# Tuning a minibinder against a Thiobacillus AbiTii protein

The starting design was a 93-residue minibinder that set three helices against a mostly helical patch of its target, an AbiTii domain-containing protein from Thiobacillus. Every structure and binding outcome here came from prediction, not measurement.

Target sequence, possibly a single domain: MMREKFSESEVNLIVQGLDLLLSEKQEAHRWADESYRFGGSEIAYTESDFGIPQIMALQGKIDGANVLDEPESVVSA

Starting binder: GRVYDLEDPEEREAVFRYAGRQLHRLLGRLRGNDLSREERRAVKGEIAVIASYAVFELGEVAPDDPRIQRVKERLQRLSNYAAAREFRRELAQ

Computed backbone of the complex, before any changes:
């Protein structure tokens, strides 16, 4: 749970920051891919090279921490 | 010396490929998170210079080339994004 480490307003800023970062990385990657095609460069950058999957995974962890149906209890797995 | 004769289709293609390679290299510098704010701004400025050159110079001789329209769209997004970031930063203060 993130709430004891960060306030609610700090979490909101983190979420907004991740959205902006993801958008910037996606735009940079798409333009780099187009420029690679125009220039005939040897190696195209991937989404992973821009950290896009990592940002998306972090967004999912933040969302998942807040959507449990009930508190994580001591239920044997 | 002599730069390119953009009326010559082969030289025009060479300029497109050169611009594409430079944009690819510069956009690659934006992959990581190790640039300072000033360095990122400078890289974005170099991107804008090369993209503007492609739009203006190549657009004069090949105005209907779909590559020109794509670069123009990307350049506009770069400018709007930077302005939007500055506006949000001002509101946060």
């Amino acid at each position: 749970m993130m709430r004891e480490k960060f306030s609610e307003s700090e979490v909101n800023l983190i979420v907004q920051g991740l959205d902006l970062l993801l958008s910037e990385k996606q735009e940079a990657h798409r333009w780099a891919d187009e420029s690679y095609r125009f220039g005939g460069s040897e190696i195209a950058y991937t989404e992973s090279d821009f950290g896009i999957p990592q940002i998306m995974a972090l967004q999912g962890k933040i969302d998942g921490a807040n959507v449990l149906d009930e508190p994580e209890s001591v239920v044997s797995a | 010396g002599r730069v390119y004769d953009l009326e010559d289709p082969e030289e025009r293609e060479a300029v497109f490929r050169y611009a594409g390679r430079q944009l690819h290299r510069l956009l690659g510098r934006l992959r990581g998170n190790d640039l300072s704010r000033e360095e990122r701004r400078a890289v974005k400025g170099e991107i804008a210079v090369i993209a503007s050159y492609a739009v203006f110079e190549l657009g004069e001789v090949a105005p209907d080339d779909p590559r020109i329209q794509r670069v123009k769209e990307r350049l506009q997004r770069l400018s709007n994004y930077a302005a939007a970031r500055e506006f949000r930063r001002e509101l946060a203060q």

Target W31 sat at the center, surrounded by binder L23, L27, I47, A51 and L78. On helix 1, binder H24 nestled against a target loop, while R31 lay across target Y45, D49 and F50. The end of that helix and the following turn hydrogen-bonded to target K25. Binder R40 and K44 formed salt bridges with target E24, and arginines on helix 3 paired with target E27 and E34.

Each trial mutated the best design so far, called the template.

## Trial 1: F16E, L27F and R88M

The predicted effect of F16E, L27F and R88M on binding was unfavorable. Binder L27 had rested on target W31 and A32, while F16 and R88 only grazed target F38 and L20, respectively. The variant could not be placed reliably, and the loss could not be assigned to one mutation.

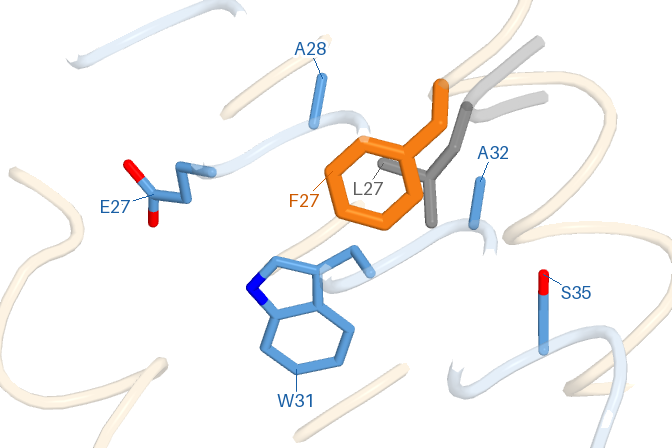
L27F beside target E27, A28, W31, A32 and S35, with the old side chain gray, the new one orange and target residues blue. Throughout, dashed lines are the polar contacts of just the one model drawn; some don't hold up in repeat predictions, and the text doesn't count them.

## Trial 2: R31A, Q69E and L91I

In the model, R31A, Q69E and L91I appeared to compromise binding. Of these binder positions, only R31 had held steady contacts, including those with target Y45, D49 and F50. Alanine would cover less of that surface, but no dependable pose emerged, and the two helix 3 mutations may also have mattered.

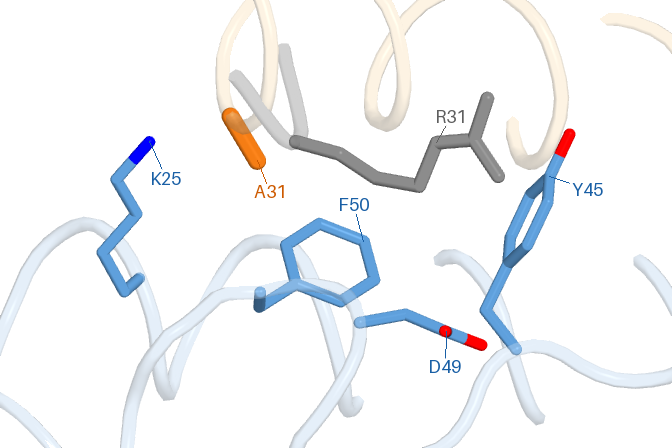
R31A laid onto the earlier design's pose, near target K25, Y45, D49 and F50.

## Trial 3: L27F

With L27F alone in the sequence, affinity was expected to be lower. Leucine had fitted against target W31 and A32, and a larger, rigid ring may suit that spot less well. The variant's placement was too uncertain to show how.

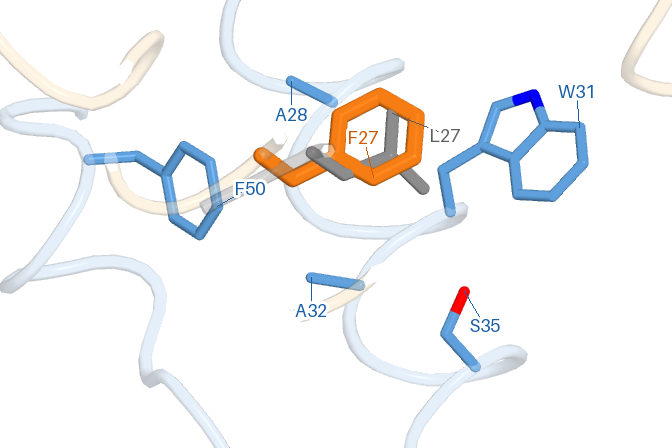
L27F among target A28, W31, A32, S35 and F50.

## Trial 4: R40P

The R40P variant was predicted to bind far more readily than the template. On binder helix 2, R40 had paired with target E24 but also sat near the positive charge of target K25. Proline made no lasting contact, so relief from repulsion may have outweighed the lost salt bridge.

Helix 1 contacts changed too: binder R17 and R21 met target G40, and A19 met target F38, while binder H24 left target S35 and Y36. R40P was carried forward.

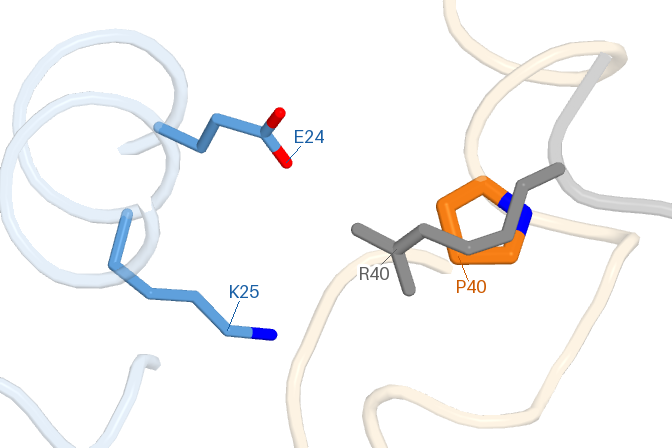
R40P next to target E24 and K25.

## Trial 5: K44W

K44W likely made a looser binder, according to the prediction. Lysine's salt bridge to target E24 became a hydrogen bond, and the tryptophan leaned on target A28. With proline at binder position 40, neither original charged partner of target E24 remained, which may explain the cost. Binder R17 and A19 also lost their recently gained contacts.

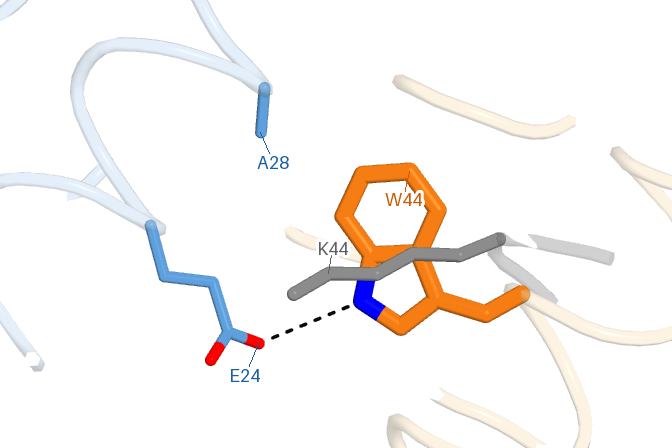
K44W with target E24 and A28.

## Trial 6: R31A, P40R and K44W

Together, R31A, P40R and K44W had a favorable computed effect on binding. Binder R40 regained its salt bridge to target E24, this time without the close approach to target K25. Binder W44 hydrogen-bonded to target E24 and spread across E24, E27, A28 and W31. The small binder A31 still touched target F50, and its backbone bonded to target K25.

Tryptophan may have paid off because it lay against more surface while arginine supplied the charge, though no mutation's share was isolated. This variant became the template, carrying A31 and W44 with the original R40 restored.

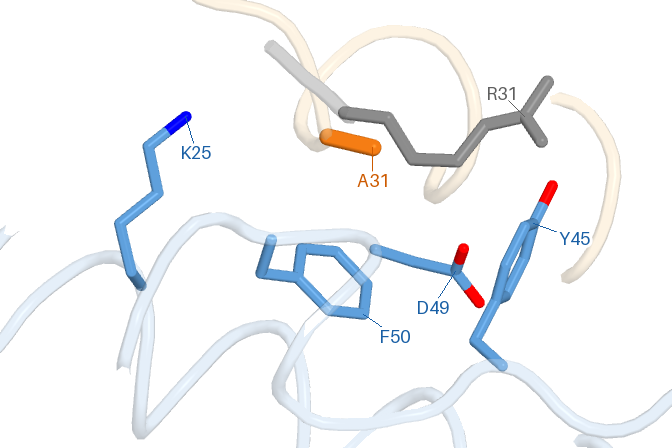
R31A near target K25, Y45, D49 and F50.

## Trial 7: F16V, H24T and G32Q

F16V, H24T and G32Q appeared to compromise predicted binding severely. Binder F16 had rested on target F38, H24 on target S41 and Y45, and the G32 backbone had bonded to target K25. No reliable pose was found. The shorter side chains may have left gaps, or glutamine may have strained a turn suited to glycine.

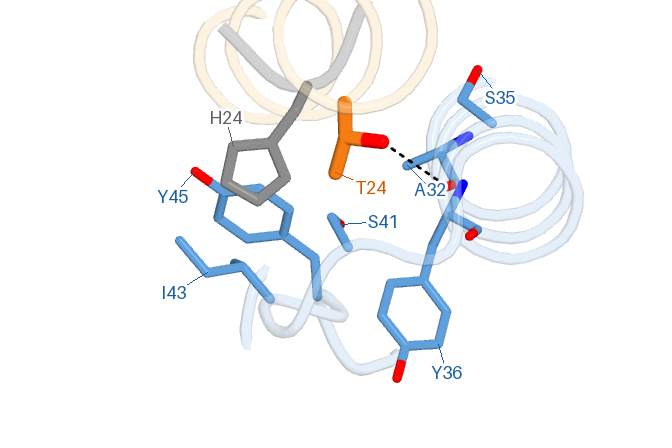
H24T amid target A32, S35, Y36, S41, I43 and Y45.

## Trial 8: F16E, R40P and R67N

Once F16E, R40P and R67N were in place, expected affinity was much lower. Binder F16 and R67 had both touched target F38, a ring that glutamate and asparagine would probably cover poorly. Proline also removed a salt bridge to target E24 and recreated the binder's P40 and W44 pairing from trial 5. Without a trustworthy pose, these explanations remained tentative.

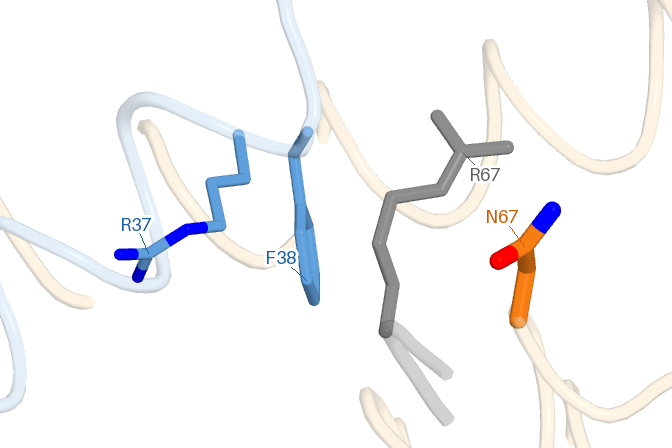
R67N laid onto the earlier design's pose, beside target R37 and F38.

## Trial 9: H24V

The H24V variant was modelled as binding far less readily than the template. Histidine had fitted against target S41 and Y45, with a backbone hydrogen bond to the latter. Valine is shorter, nonpolar and less comfortable in a helix, and any of these traits could have upset that fit. The model settled on no clear pose.

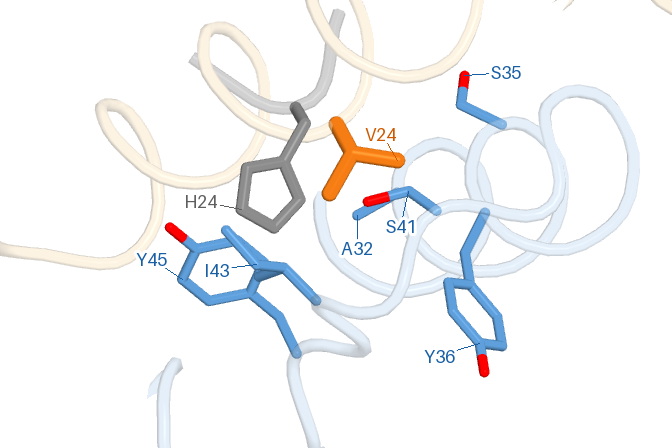
H24V with target A32, S35, Y36, S41, I43 and Y45.

## Trial 10: A31R, E38A and W44K

A31R, E38A and W44K were predicted to make a much looser binder. This amounted to the starting sequence plus E38A, at a position with no steady target contact. Binder R31 again reached target Y45 and D49 but lacked the backbone bond to target K25. Binder K44 recovered its salt bridge to target E24 but gave up tryptophan's broad footprint, plausibly a poor exchange.

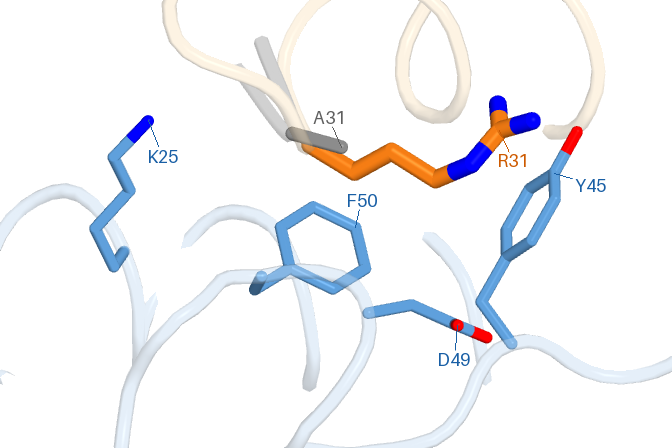
A31R beside target K25, Y45, D49 and F50.

## Trial 11: G20V

The computed effect of G20V on binding was strongly unfavorable. Glycine had only skimmed target S35, F38 and G39, whereas valine pressed on S35 and F38. Binder H24 found new contacts, but R17 lost target G39 and G40, and binder A19 lost target F38. The added bulk probably kept this part of helix 1 from lying close.

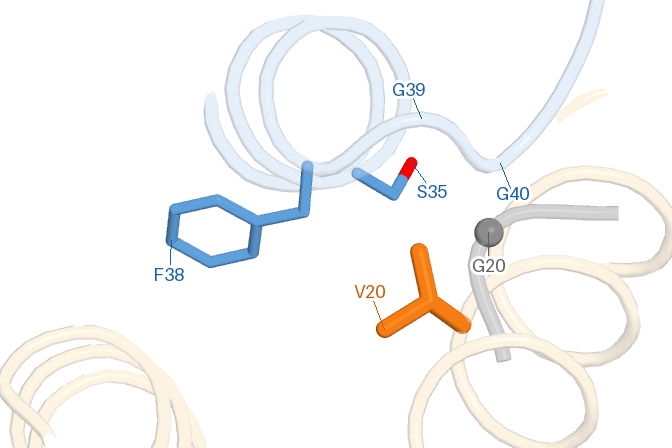
G20V facing target S35, F38, G39 and G40.

## Trial 12: L27F

On the current template, L27F appeared to weaken predicted binding. The ring kept leucine's contacts with target A28, W31 and A32 and added Y45. However, binder W44 no longer lay against target E24, and the salt bridge to target E34 passed from binder R70 to R74. Making room for the ring may have disturbed the surrounding fit.

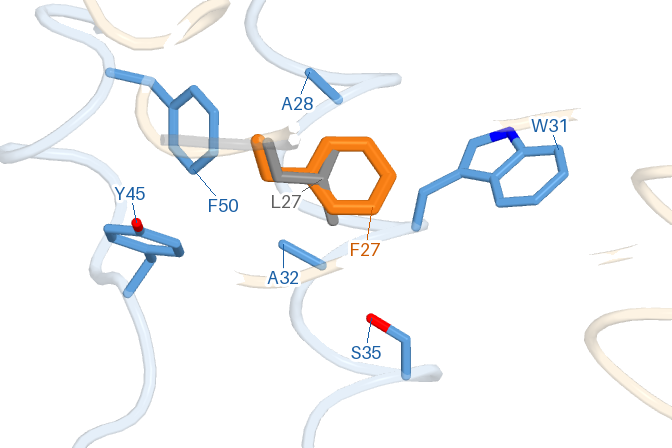
L27F with target A28, W31, A32, S35, Y45 and F50.

## Trial 13: F16L, L30F and R67K

With F16L, L30F and R67K, modelled affinity fell sharply. Binder F30 added contacts with target E24 and F50, but L16 only brushed target F38, and K67 made no steady contact. Binder A19 lost target F38 as well. Uncovering that ring was a plausible cause, although crowding by binder F30 could not be excluded.

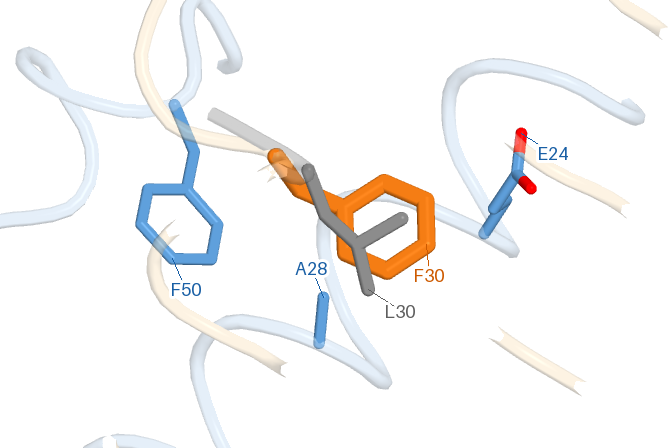
L30F near target E24, A28 and F50.

## Trial 14: L27M, R67Y and R74S

The variant with L27M, R67Y and R74S was expected to bind far less readily. Binder L27 and R74 had both touched target W31, R74 had also paired with target E27, and binder R67 had lain along target R37 and F38. The mutations may therefore have disturbed both aromatic patches, but there was no credible pose to confirm it.

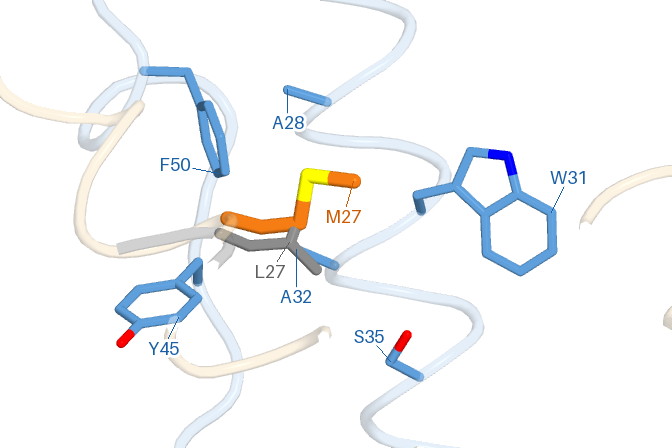
L27M among target A28, W31, A32, S35, Y45 and F50.

## Trial 15: R74L

R74L left the binder, by prediction, about as tight as before. Leucine kept arginine's contacts with target R30, W31 and E34, shedding both a salt bridge to target E27 and a like-charge approach to target R30. Those effects may have cancelled, or the nonpolar contact may have mattered most. The template kept R74.

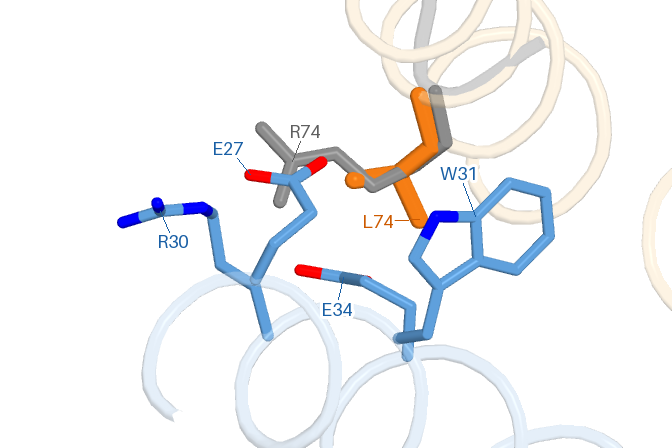
R74L beside target E27, R30, W31 and E34.

## Trial 16: L23T, G28V and N33D

The predicted effect of L23T, G28V and N33D on binding was very unfavorable. Binder L23 had touched target S35 and F38, the G28 backbone had bonded to target Y45, and N33 had bonded to target K25. Threonine offers less nonpolar surface, valine could crowd the tyrosine, and aspartate adds a charge. With no reliable pose, the cause stayed open.

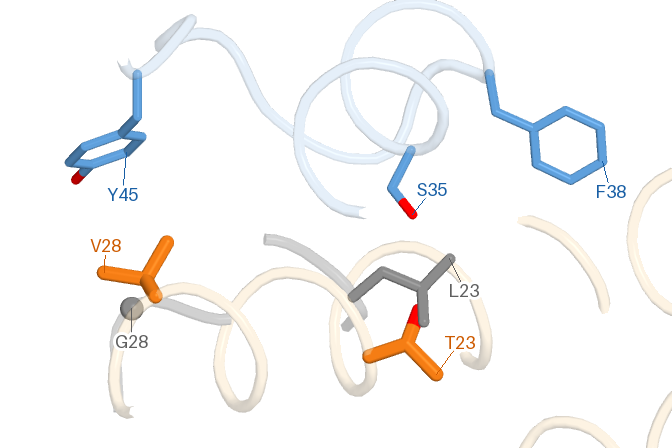
L23T and G28V with target S35, F38 and Y45.

## The final design

The best design came from trial 6. It differed from the start only by R31A and K44W, had a confidently modelled interface, and was predicted to bind far better.

Final binder: GRVYDLEDPEEREAVFRYAGRQLHRLLGRLAGNDLSREERRAVWGEIAVIASYAVFELGEVAPDDPRIQRVKERLQRLSNYAAAREFRRELAQ

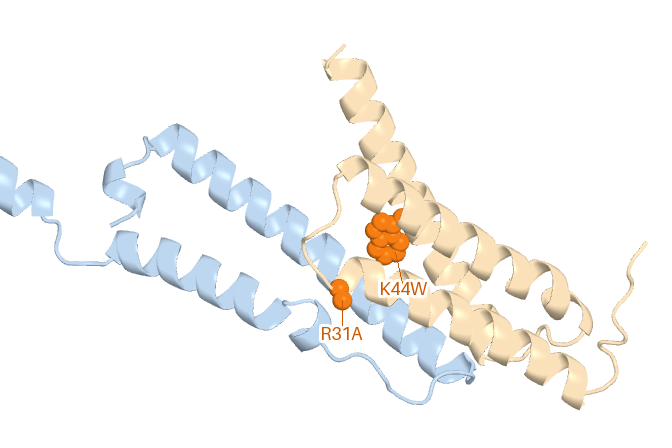
The final complex, with the target pale blue, the binder pale orange and the R31A and K44W side chains as orange spheres.

## What this target wants

The predictions favored close coverage of two target rings. Target W31 was enclosed by binder L27, W44, I47, A51, R74 and L75, and target F38 by binder F16, A19, L23, R67 and V71. Single mutations gave the clearest guidance on the binder: glycine over valine at 20, histidine over valine at 24, leucine over phenylalanine at 27, and either arginine or leucine at 74.

Around target E24 and K25, the favored binder combined a small A31, a positive R40 and a broad, aromatic W44, with positions 30 to 33 hydrogen-bonding to target K25. These choices are best treated as a set, since W44 lowered predicted binding alongside binder R31 and P40.

The predictions argued against adding bulk where helix 1 lies close to the target and, less directly, against uncovering target F38. Several larger side chains gained contacts yet lowered expected affinity, so a new contact should be weighed against what its neighbors lose.